# Substitutions in a nanobody against an archaeal OB domain protein

The target was an OB domain-containing protein from Hadesarchaea archaeon.

Target sequence: MYSPAYKVKAEDLIFGKCESEESGISLVTPWGARVKKVRILGTVVNRYVKEDGSYAFISLDDGSGVVRVKAWREDVKMIEPFKEGDIVDVIGRVRLNERDGEVYIVPDLVIMVSDPNVELLRELEIIEERLKLLGSGMGPRKEGQTPRDAVIGVLMQGEPMSVEEISRATGIPVDRVNDIIEELLAEGRIAEKDVGKFGVV

Starting nanobody, numbered sequentially: EVQLLESGGGLVQPGGSLRLSCAASGRIFSSYDMAWFRQAPGKERELVSEIIYTGEKYYADSVKGRFTISRDNSKNTLYLQMNSLKPEDTAVYYCNASNLEDPSSPDYWGQGTLVTVSS

The predicted pose of the binder on its target:
């Protein structure tokens, strides 16, 4: 019997810490939960299917952030039918793109959600789990990667990046990235190196 | 740019085993999705197995349970362990490097290594 997939918000993945294990990777959420198989409900806000069918992704926005669900080869069929605006519930495995630091999901199952009560129930389930973690002495990591730290981190990797590139690399919505970039510019911690591209001073 | 060189092919009896290797040159081997393809006489080239740069593995149905793909990034080498070989596995096996996430990225191919399984 498989253990149930751990229900998460996108922010838990974006701001979690990946750890290598014998059987792959796991992620420690900011709430202290260790997860490998997750369940996330969100709206498809972007999609891509490569012309030869070898690769696809959908981007899920659940209000806390944006994460991608990626599939290769025969697994592309699991996500290809879904389009922008669809609400989906995804069960999958957490993965880390070491080239750019993106945390993404490899799907095991994708379910169309047509009943709005499922969305509400999911939010309540996640709140309940977070309350349990607070009661056990676990809780939001006060130290760790905030959205601001995530943006600084990708920019410190050396090459100037656009807001869109930063958003894709961090999973932070473009509006929020813009706000962070404005703050960092005002503080003198970054500069516009090329038109529309920012880098650390 | 990546150059790929396969080795380990040969003649083997049904039920036997072979291990293919693909040596890669290039500074970014660890960032490529690596695959084995094969082409039997009179047939089109087909995907046998693939390992995504992050470690996810894929196998054609005809080889699942018999073949194992692996990579060693420290040696820039891709492997295919082939067990329980059948005559229908006879083909030229090709190593492939790609970046599947980037639609503009070219594929790189080796010259191939012949595997013959004779009954």
């Amino acid at each position: 019997m498989y253990s149930p997939a751990y229900k998460v918000k996108a922010e838990d993945l974006i701001f979690g810490k990946c750890e290598s294990e014998e059987s792959g990777i796991s992620l420690v959420t900011p709430w202290g939960a260790r997860v490998k198989k997750v369940r996330i409900l969100g709206t498809v806000v972007n999609r891509y299917v490569k012309e030869d069918g070898s690769y696809a992704f959908i981007s899920l926005d659940d209000g806390s952030g944006v994460v991608r669900v990626k599939a290769w080869r025969e697994d592309v069929k699991m996500i290809e039918p879904f389009k922008e605006g669809d609400i989906v519930d995804v069960i999958g495995r957490v993965r880390l793109n070491e080239r750019d630091g993106e945390v993404y999901i490899v799907p095991d199952l994708v379910i169309m959600v047509s009943d709005p009560n499922v969305e509400l129930l999911r939010e309540l389930e996640i709140i309940e789990e977070r309350l349990k973690l607070l009661g056990s002495g676990m809780g939001p990591r006060k130290e760790g990667q905030t959205p601001r730290d995530a943006v600084i981190g990708v920019l410190m990797q050396g090459e100037p990046m656009s807001v869109e590139e930063i958003s894709r690399a961090t999973g932070i919505p473009v509006d929020r990235v813009n706000d962070i970039i404005e703050e960092l510019l005002a503080e003198g911690r970054i500069a516009e190196k090329d038109v529309g591209k920012f880098g650390v001073v | 740019e990546v150059q790929l060189l396969e080795s380990g092919g040969g003649l083997v009896q049904p039920g036997g085993s072979l291990r293919l290797s693909c040596a890669a040159s290039g500074r970014i081997f660890s960032s490529y999705d690596m695959a084995w393809f094969r082409q039997a006489p009179g047939k089109e080239r087909e995907l046998v197995s693939e390992i995504i740069y992050t470690g996810e593995k894929y196998y054609a149905d005809s080889v699942k349970g018999r073949f194992t793909i692996s990579r060693d990034n420290s040696k820039n080498t891709l492997y295919l362990q082939m067990n329980s070989l059948k005559p229908e596995d006879t083909a030229v096996y090709y190593c492939n490097a790609s970046n599947l996430e980037d639609p503009s990225s070219p594929d790189y191919w080796g010259q191939g290594t012949l595997v013959t399984v004779s009954s």

Every structure and change in binding described here was predicted by computation, not measured.

## Thr54 to Phe, Tyr58 to Leu

With phenylalanine in place of Thr54 and leucine in place of Tyr58, the nanobody was predicted to bind less readily than the starting design, the initial reference. Both substitutions removed CDR2 hydroxyls: Thr54 had hydrogen-bonded to target Tyr104, and Tyr58 to target Asp75. Either loss could have mattered, but the mutant could not be placed confidently on the target.

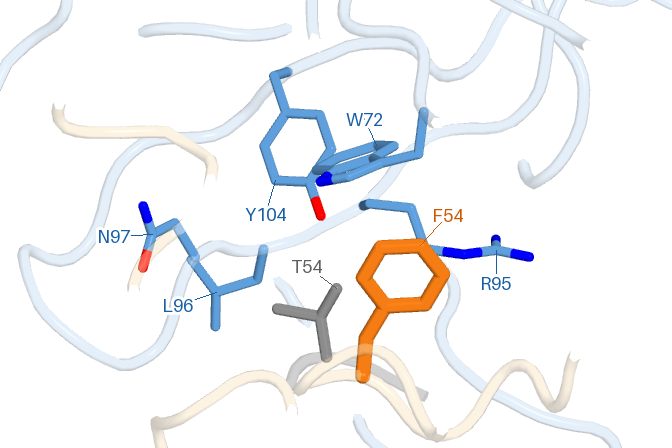
Phenylalanine (orange) in place of Thr54 (gray), with target Trp72, Arg95 and Tyr104 in blue. In every panel, a dashed line is a polar contact in that particular model; the text follows the consensus of the predictions, so the two can differ.

## Leu100 to His

Once histidine stood in place of Leu100, the binder's predicted hold loosened. This CDR3 leucine had rested against target Trp72 while its backbone hydrogen-bonded to target Lys50. The new pose was uncertain, but a polar ring may have suited the tryptophan less well.

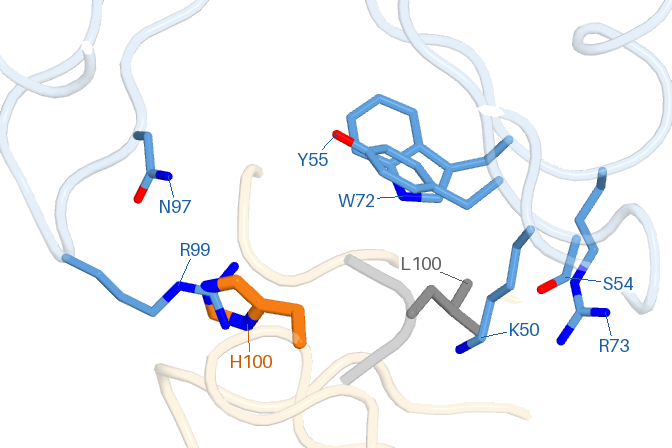
Histidine in place of Leu100, overlaid on the reference pose near target Lys50 and Trp72.

## Glu101 to Ile

Modelled binding with isoleucine in place of Glu101 trailed that of the reference. The CDR3 glutamate had leaned on target Tyr55 and formed salt bridges with target Lys70 and Arg99. Isoleucine cannot pair with either charge, a likely explanation, although no reliable structure emerged.

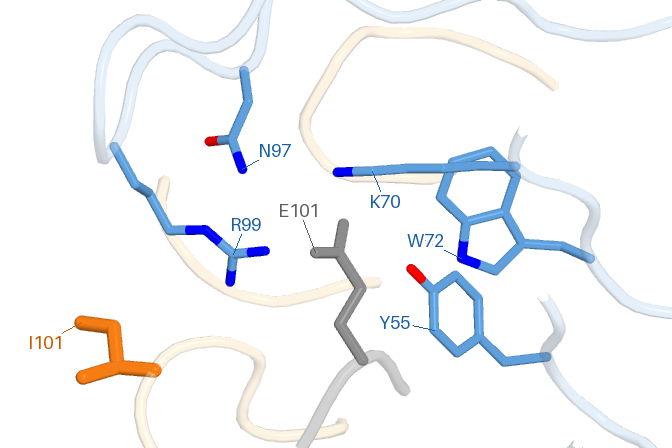
Isoleucine in place of Glu101, overlaid on the reference pose near target Tyr55, Lys70 and Arg99.

## Tyr58 to Phe, Leu100 to Phe

Phenylalanine in place of both Tyr58 and Leu100 was predicted to reduce affinity compared with the reference. Position 58 kept its ring but lost the hydroxyl that bonded to target Asp75, while position 100, previously against target Trp72, grew bulkier. The complex was uncertain, and the two effects could not be separated.

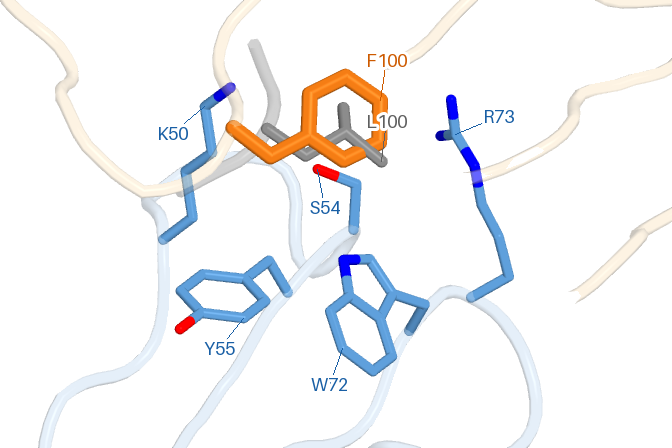
Phenylalanine in place of Leu100, with target Lys50, Tyr55 and Trp72.

## Ser31 to Asp, Glu101 to Gln

Aspartate in place of Ser31, with glutamine in place of Glu101, registered as a predicted affinity loss. Ser31, in CDR1, had touched target Arg99 and bonded to it through the backbone. No dependable pose was found, but the added acid apparently could not make up for neutralizing Glu101.

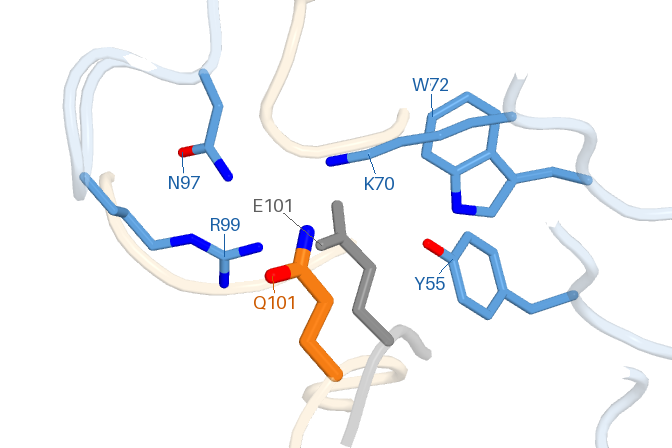
Glutamine in place of Glu101, superimposed on the reference pose with target Lys70 and Arg99.

## Tyr59 to Phe, Glu101 to Gly

Carrying phenylalanine in place of Tyr59 and glycine in place of Glu101, the nanobody was expected to bind less readily. Tyr59, in CDR2, had only grazed target Glu74, so losing the glutamate's salt bridges seemed the likelier cause. The mutant's own contacts remained unresolved.

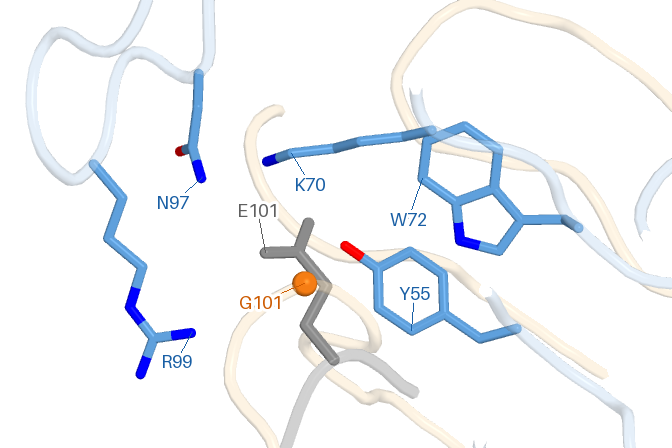
Glycine in place of Glu101, with target Tyr55, Lys70 and Arg99.

## Glu56 to Trp, Glu101 to Ile

With tryptophan in place of Glu56 and isoleucine in place of Glu101, the computed grip weakened. Glu56, in CDR2, had paired with target Arg93 and Arg95. Removing both acids probably left two basic patches without partners, though the model settled on no clear arrangement.

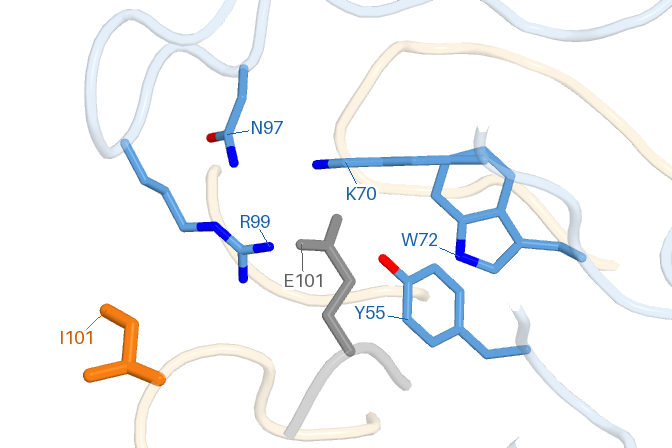
Isoleucine in place of Glu101, laid onto the reference pose beside target Lys70 and Arg99.

## Tyr53 to Trp

Predicted binding with tryptophan in place of Tyr53 fell short of the reference. The CDR2 tyrosine had lain against target Asn97 and Arg99, hydrogen-bonding to both. Tryptophan is larger and lacks the hydroxyl, but without a trustworthy pose, poor fit was only an inference.

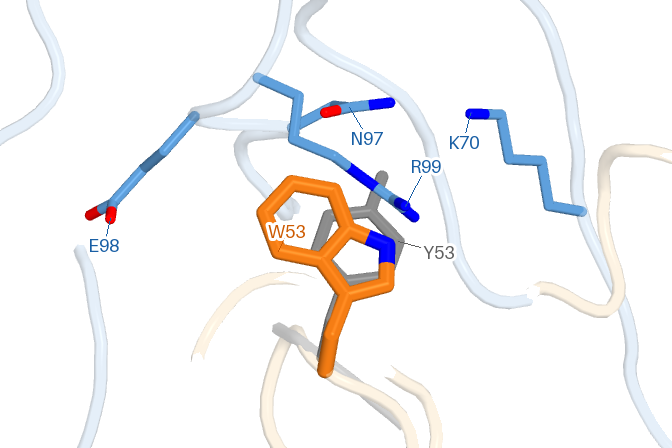
Tryptophan in place of Tyr53, with target Asn97, Glu98 and Arg99.

## Ser31 to Asn, Leu100 to Phe

Asparagine in place of Ser31, together with phenylalanine in place of Leu100, was predicted to lower affinity. The original residues had contacted target Arg99 and Trp72, respectively, and the new contacts were uncertain. Every mutant replacing Leu100 had now fared worse, suggesting that leucine fitted well.

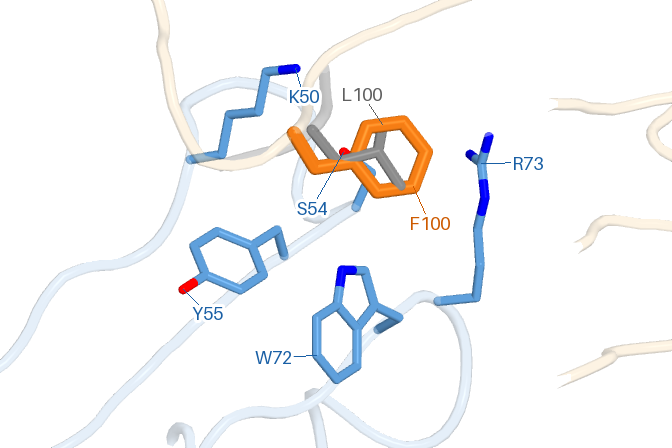
Phenylalanine in place of Leu100, near target Tyr55, Trp72 and Arg73.

## Tyr53 to Asn, Glu101 to Ala

For asparagine in place of Tyr53 and alanine in place of Glu101, the prediction flagged an affinity loss. Both substitutions shortened side chains that had engaged target Arg99, and alanine also removed the charge facing target Lys70. Those losses plausibly contributed, though the binding geometry was unclear.

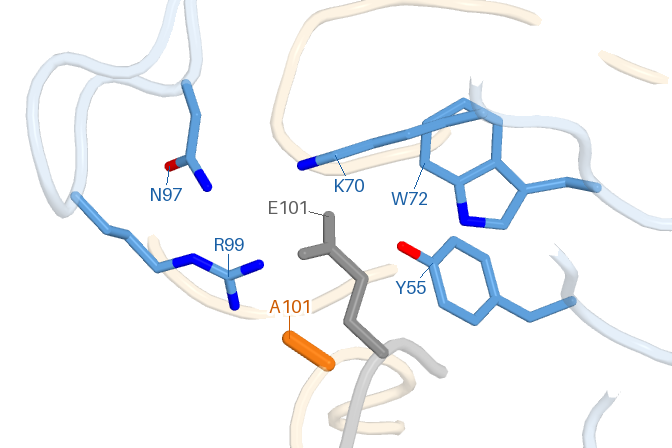
Alanine in place of Glu101, overlaid on the reference pose with target Lys70 and Arg99.

## Asn99 to Met, Ser104 to Arg

Given methionine in place of Asn99 and arginine in place of Ser104, the nanobody was predicted to bind more readily. Its Asn99 had hydrogen-bonded to target Arg99, whereas methionine merely brushed target Lys50. Binder position 104 made no lasting contact before or after, so the contacts did not explain the gain. Both CDR3 substitutions were carried forward in the new reference.

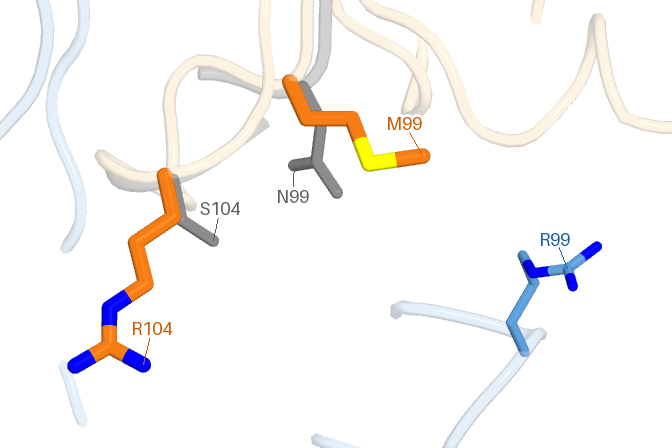
Methionine in place of Asn99 and arginine in place of Ser104, with target Arg99.

## Ser31 to Arg, Glu101 to Asn

With arginine in place of Ser31 and asparagine in place of Glu101, the predicted hold loosened sharply. In the new reference, Ser31 hardly reached target Arg99, but Glu101 still engaged target Tyr55 and Lys70. Removing an acid and adding a positive charge probably suited this basic region poorly, although no convincing pose was obtained.

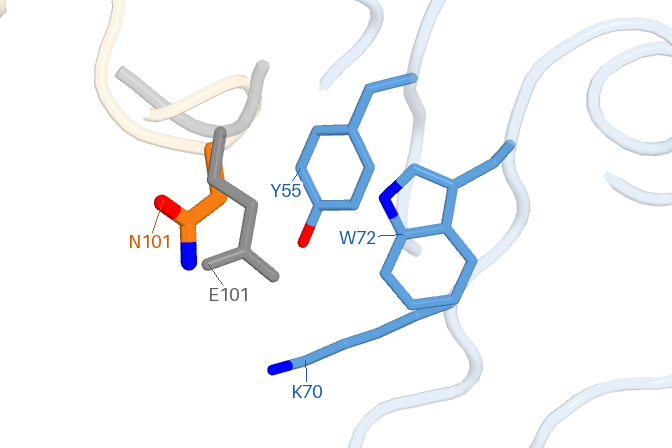
Asparagine in place of Glu101, with target Tyr55, Lys70 and Trp72.

## Tyr58 to Ile

Computed binding with isoleucine in place of Tyr58 lagged behind the reference. The tyrosine had stretched along target Trp72, Arg73, Glu74 and Asp75, hydrogen-bonding to the last. The mutant's placement was doubtful, but a shorter, branched side chain would forfeit that bond and probably cover less surface.

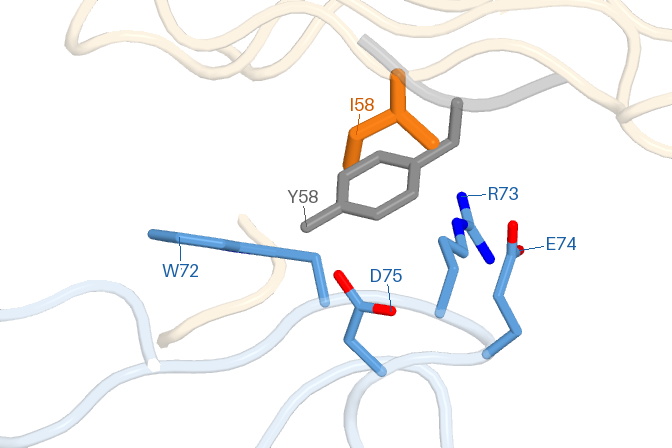
Isoleucine in place of Tyr58, with target Trp72 through Asp75.

## Ser30 to Thr

Threonine in place of Ser30 was predicted to leave affinity about the same. Neither residue made steady target contact from this CDR1 position, which may explain the tolerance. Binder Glu101 gained a contact with target Trp72 without evident benefit, and the substitution was not kept.

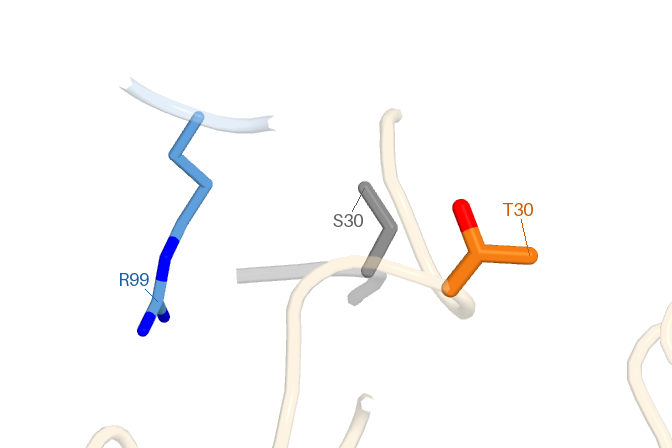
Threonine in place of Ser30, with target Arg99.

## Glu50 to Gly, Glu101 to Val

Glycine in place of Glu50, with valine in place of Glu101, registered as a large predicted affinity loss. Glu50, in CDR2, had formed a salt bridge with target Arg73, as Glu101 had with target Lys70. No reliable complex emerged, plausibly because two loops lost their charge pairing at once.

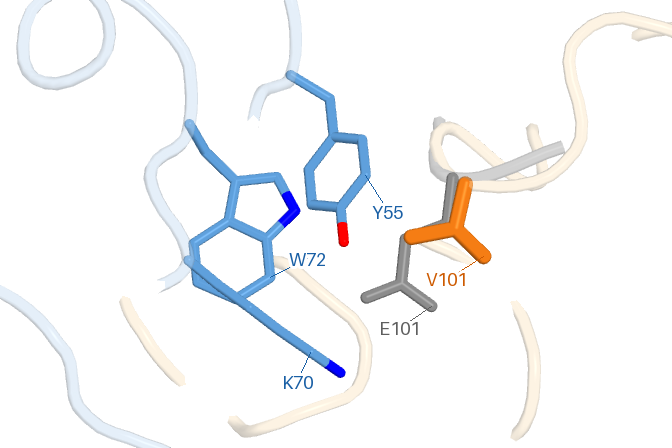
Valine in place of Glu101, superimposed on the reference pose near target Tyr55 and Lys70.

## Ser31 to Trp, Tyr53 to His

With tryptophan in place of Ser31 and histidine in place of Tyr53, the nanobody was predicted to bind far more readily. Trp31 lay against target Arg99, which serine had only skimmed, and broad aromatic rings generally suit arginine's flat, charged end. His53 traded the tyrosine's contacts with target Asn97 for packing against target Trp72 and a hydrogen bond to target Tyr104.

Elsewhere, binder Ser30 gained a hydrogen bond to target Glu98, while binder Thr54 and Met99 settled against target Arg95 and Arg99, respectively. Neither substitution was tested alone, so the credit belonged to the pair, and this mutant became the reference.

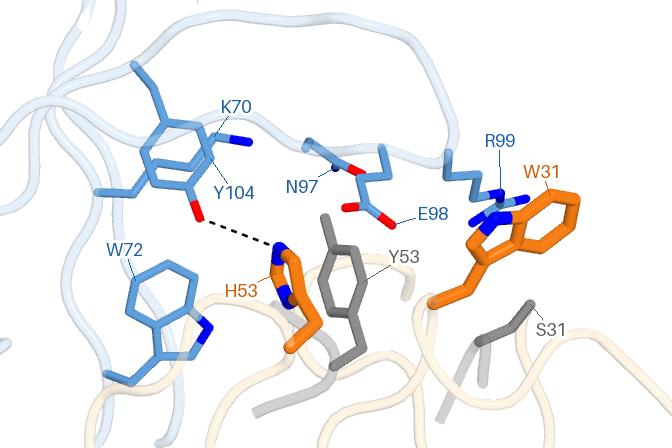
Tryptophan in place of Ser31 and histidine in place of Tyr53, with target Trp72, Asn97, Arg99 and Tyr104.

## Thr54 to Asn

Once asparagine stood in place of Thr54, the predicted hold tightened. Asn54 kept threonine's contact with target Arg95 and its hydrogen bond to target Tyr104, and also reached target Trp72. The longer polar side chain may have filled the site better.

Binder Glu101 was no longer close to the like-charged target Asp100, although binder Glu56 now sat near target Asp75. The substitution was kept.

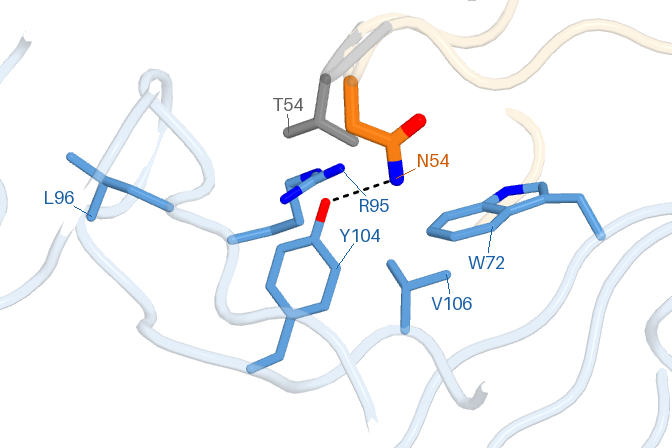
Asparagine in place of Thr54, with target Trp72, Arg95 and Tyr104.

## What this target wants from a binder

The best design combined Trp31, His53, Asn54, Met99 and Arg104. Its interface was modelled confidently, and its predicted binding far surpassed that of the starting nanobody.

Final sequence: EVQLLESGGGLVQPGGSLRLSCAASGRIFSWYDMAWFRQAPGKERELVSEIIHNGEKYYADSVKGRFTISRDNSKNTLYLQMNSLKPEDTAVYYCNASMLEDPRSPDYWGQGTLVTVSS

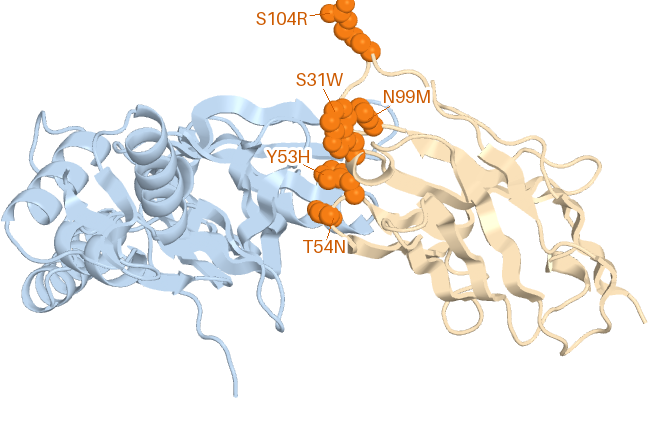
The final complex, with the target pale blue, the binder pale orange and the substituted side chains as orange spheres.

The predictions favored acids facing the target's basic residues: binder Glu50 with target Arg73, Glu56 with Arg93 and Arg95, Glu101 with Lys70, and Asp102 with Arg99. The case was strongest for Glu101, since every mutant lacking it fared worse, including a single substitution. Glu50 and Glu56 were changed only alongside it, and Asp102 was never varied.

They also favored surrounding target Trp72 with the binder's aliphatic Ile52 and Leu100, its aromatic Tyr58, which also bonded to target Asp75, and its polar His53 and Asn54, both bonded to target Tyr104. Against target Arg99, the best design placed the broad ring of Trp31 and the flexible Met99, each introduced as part of a pair.

The predictions argued against removing the charge at binder position 101, and against tryptophan at 53, isoleucine at 58 or histidine at 100. Overall, they favored keeping the charge pairs while adding close packing around target Trp72 and Arg99.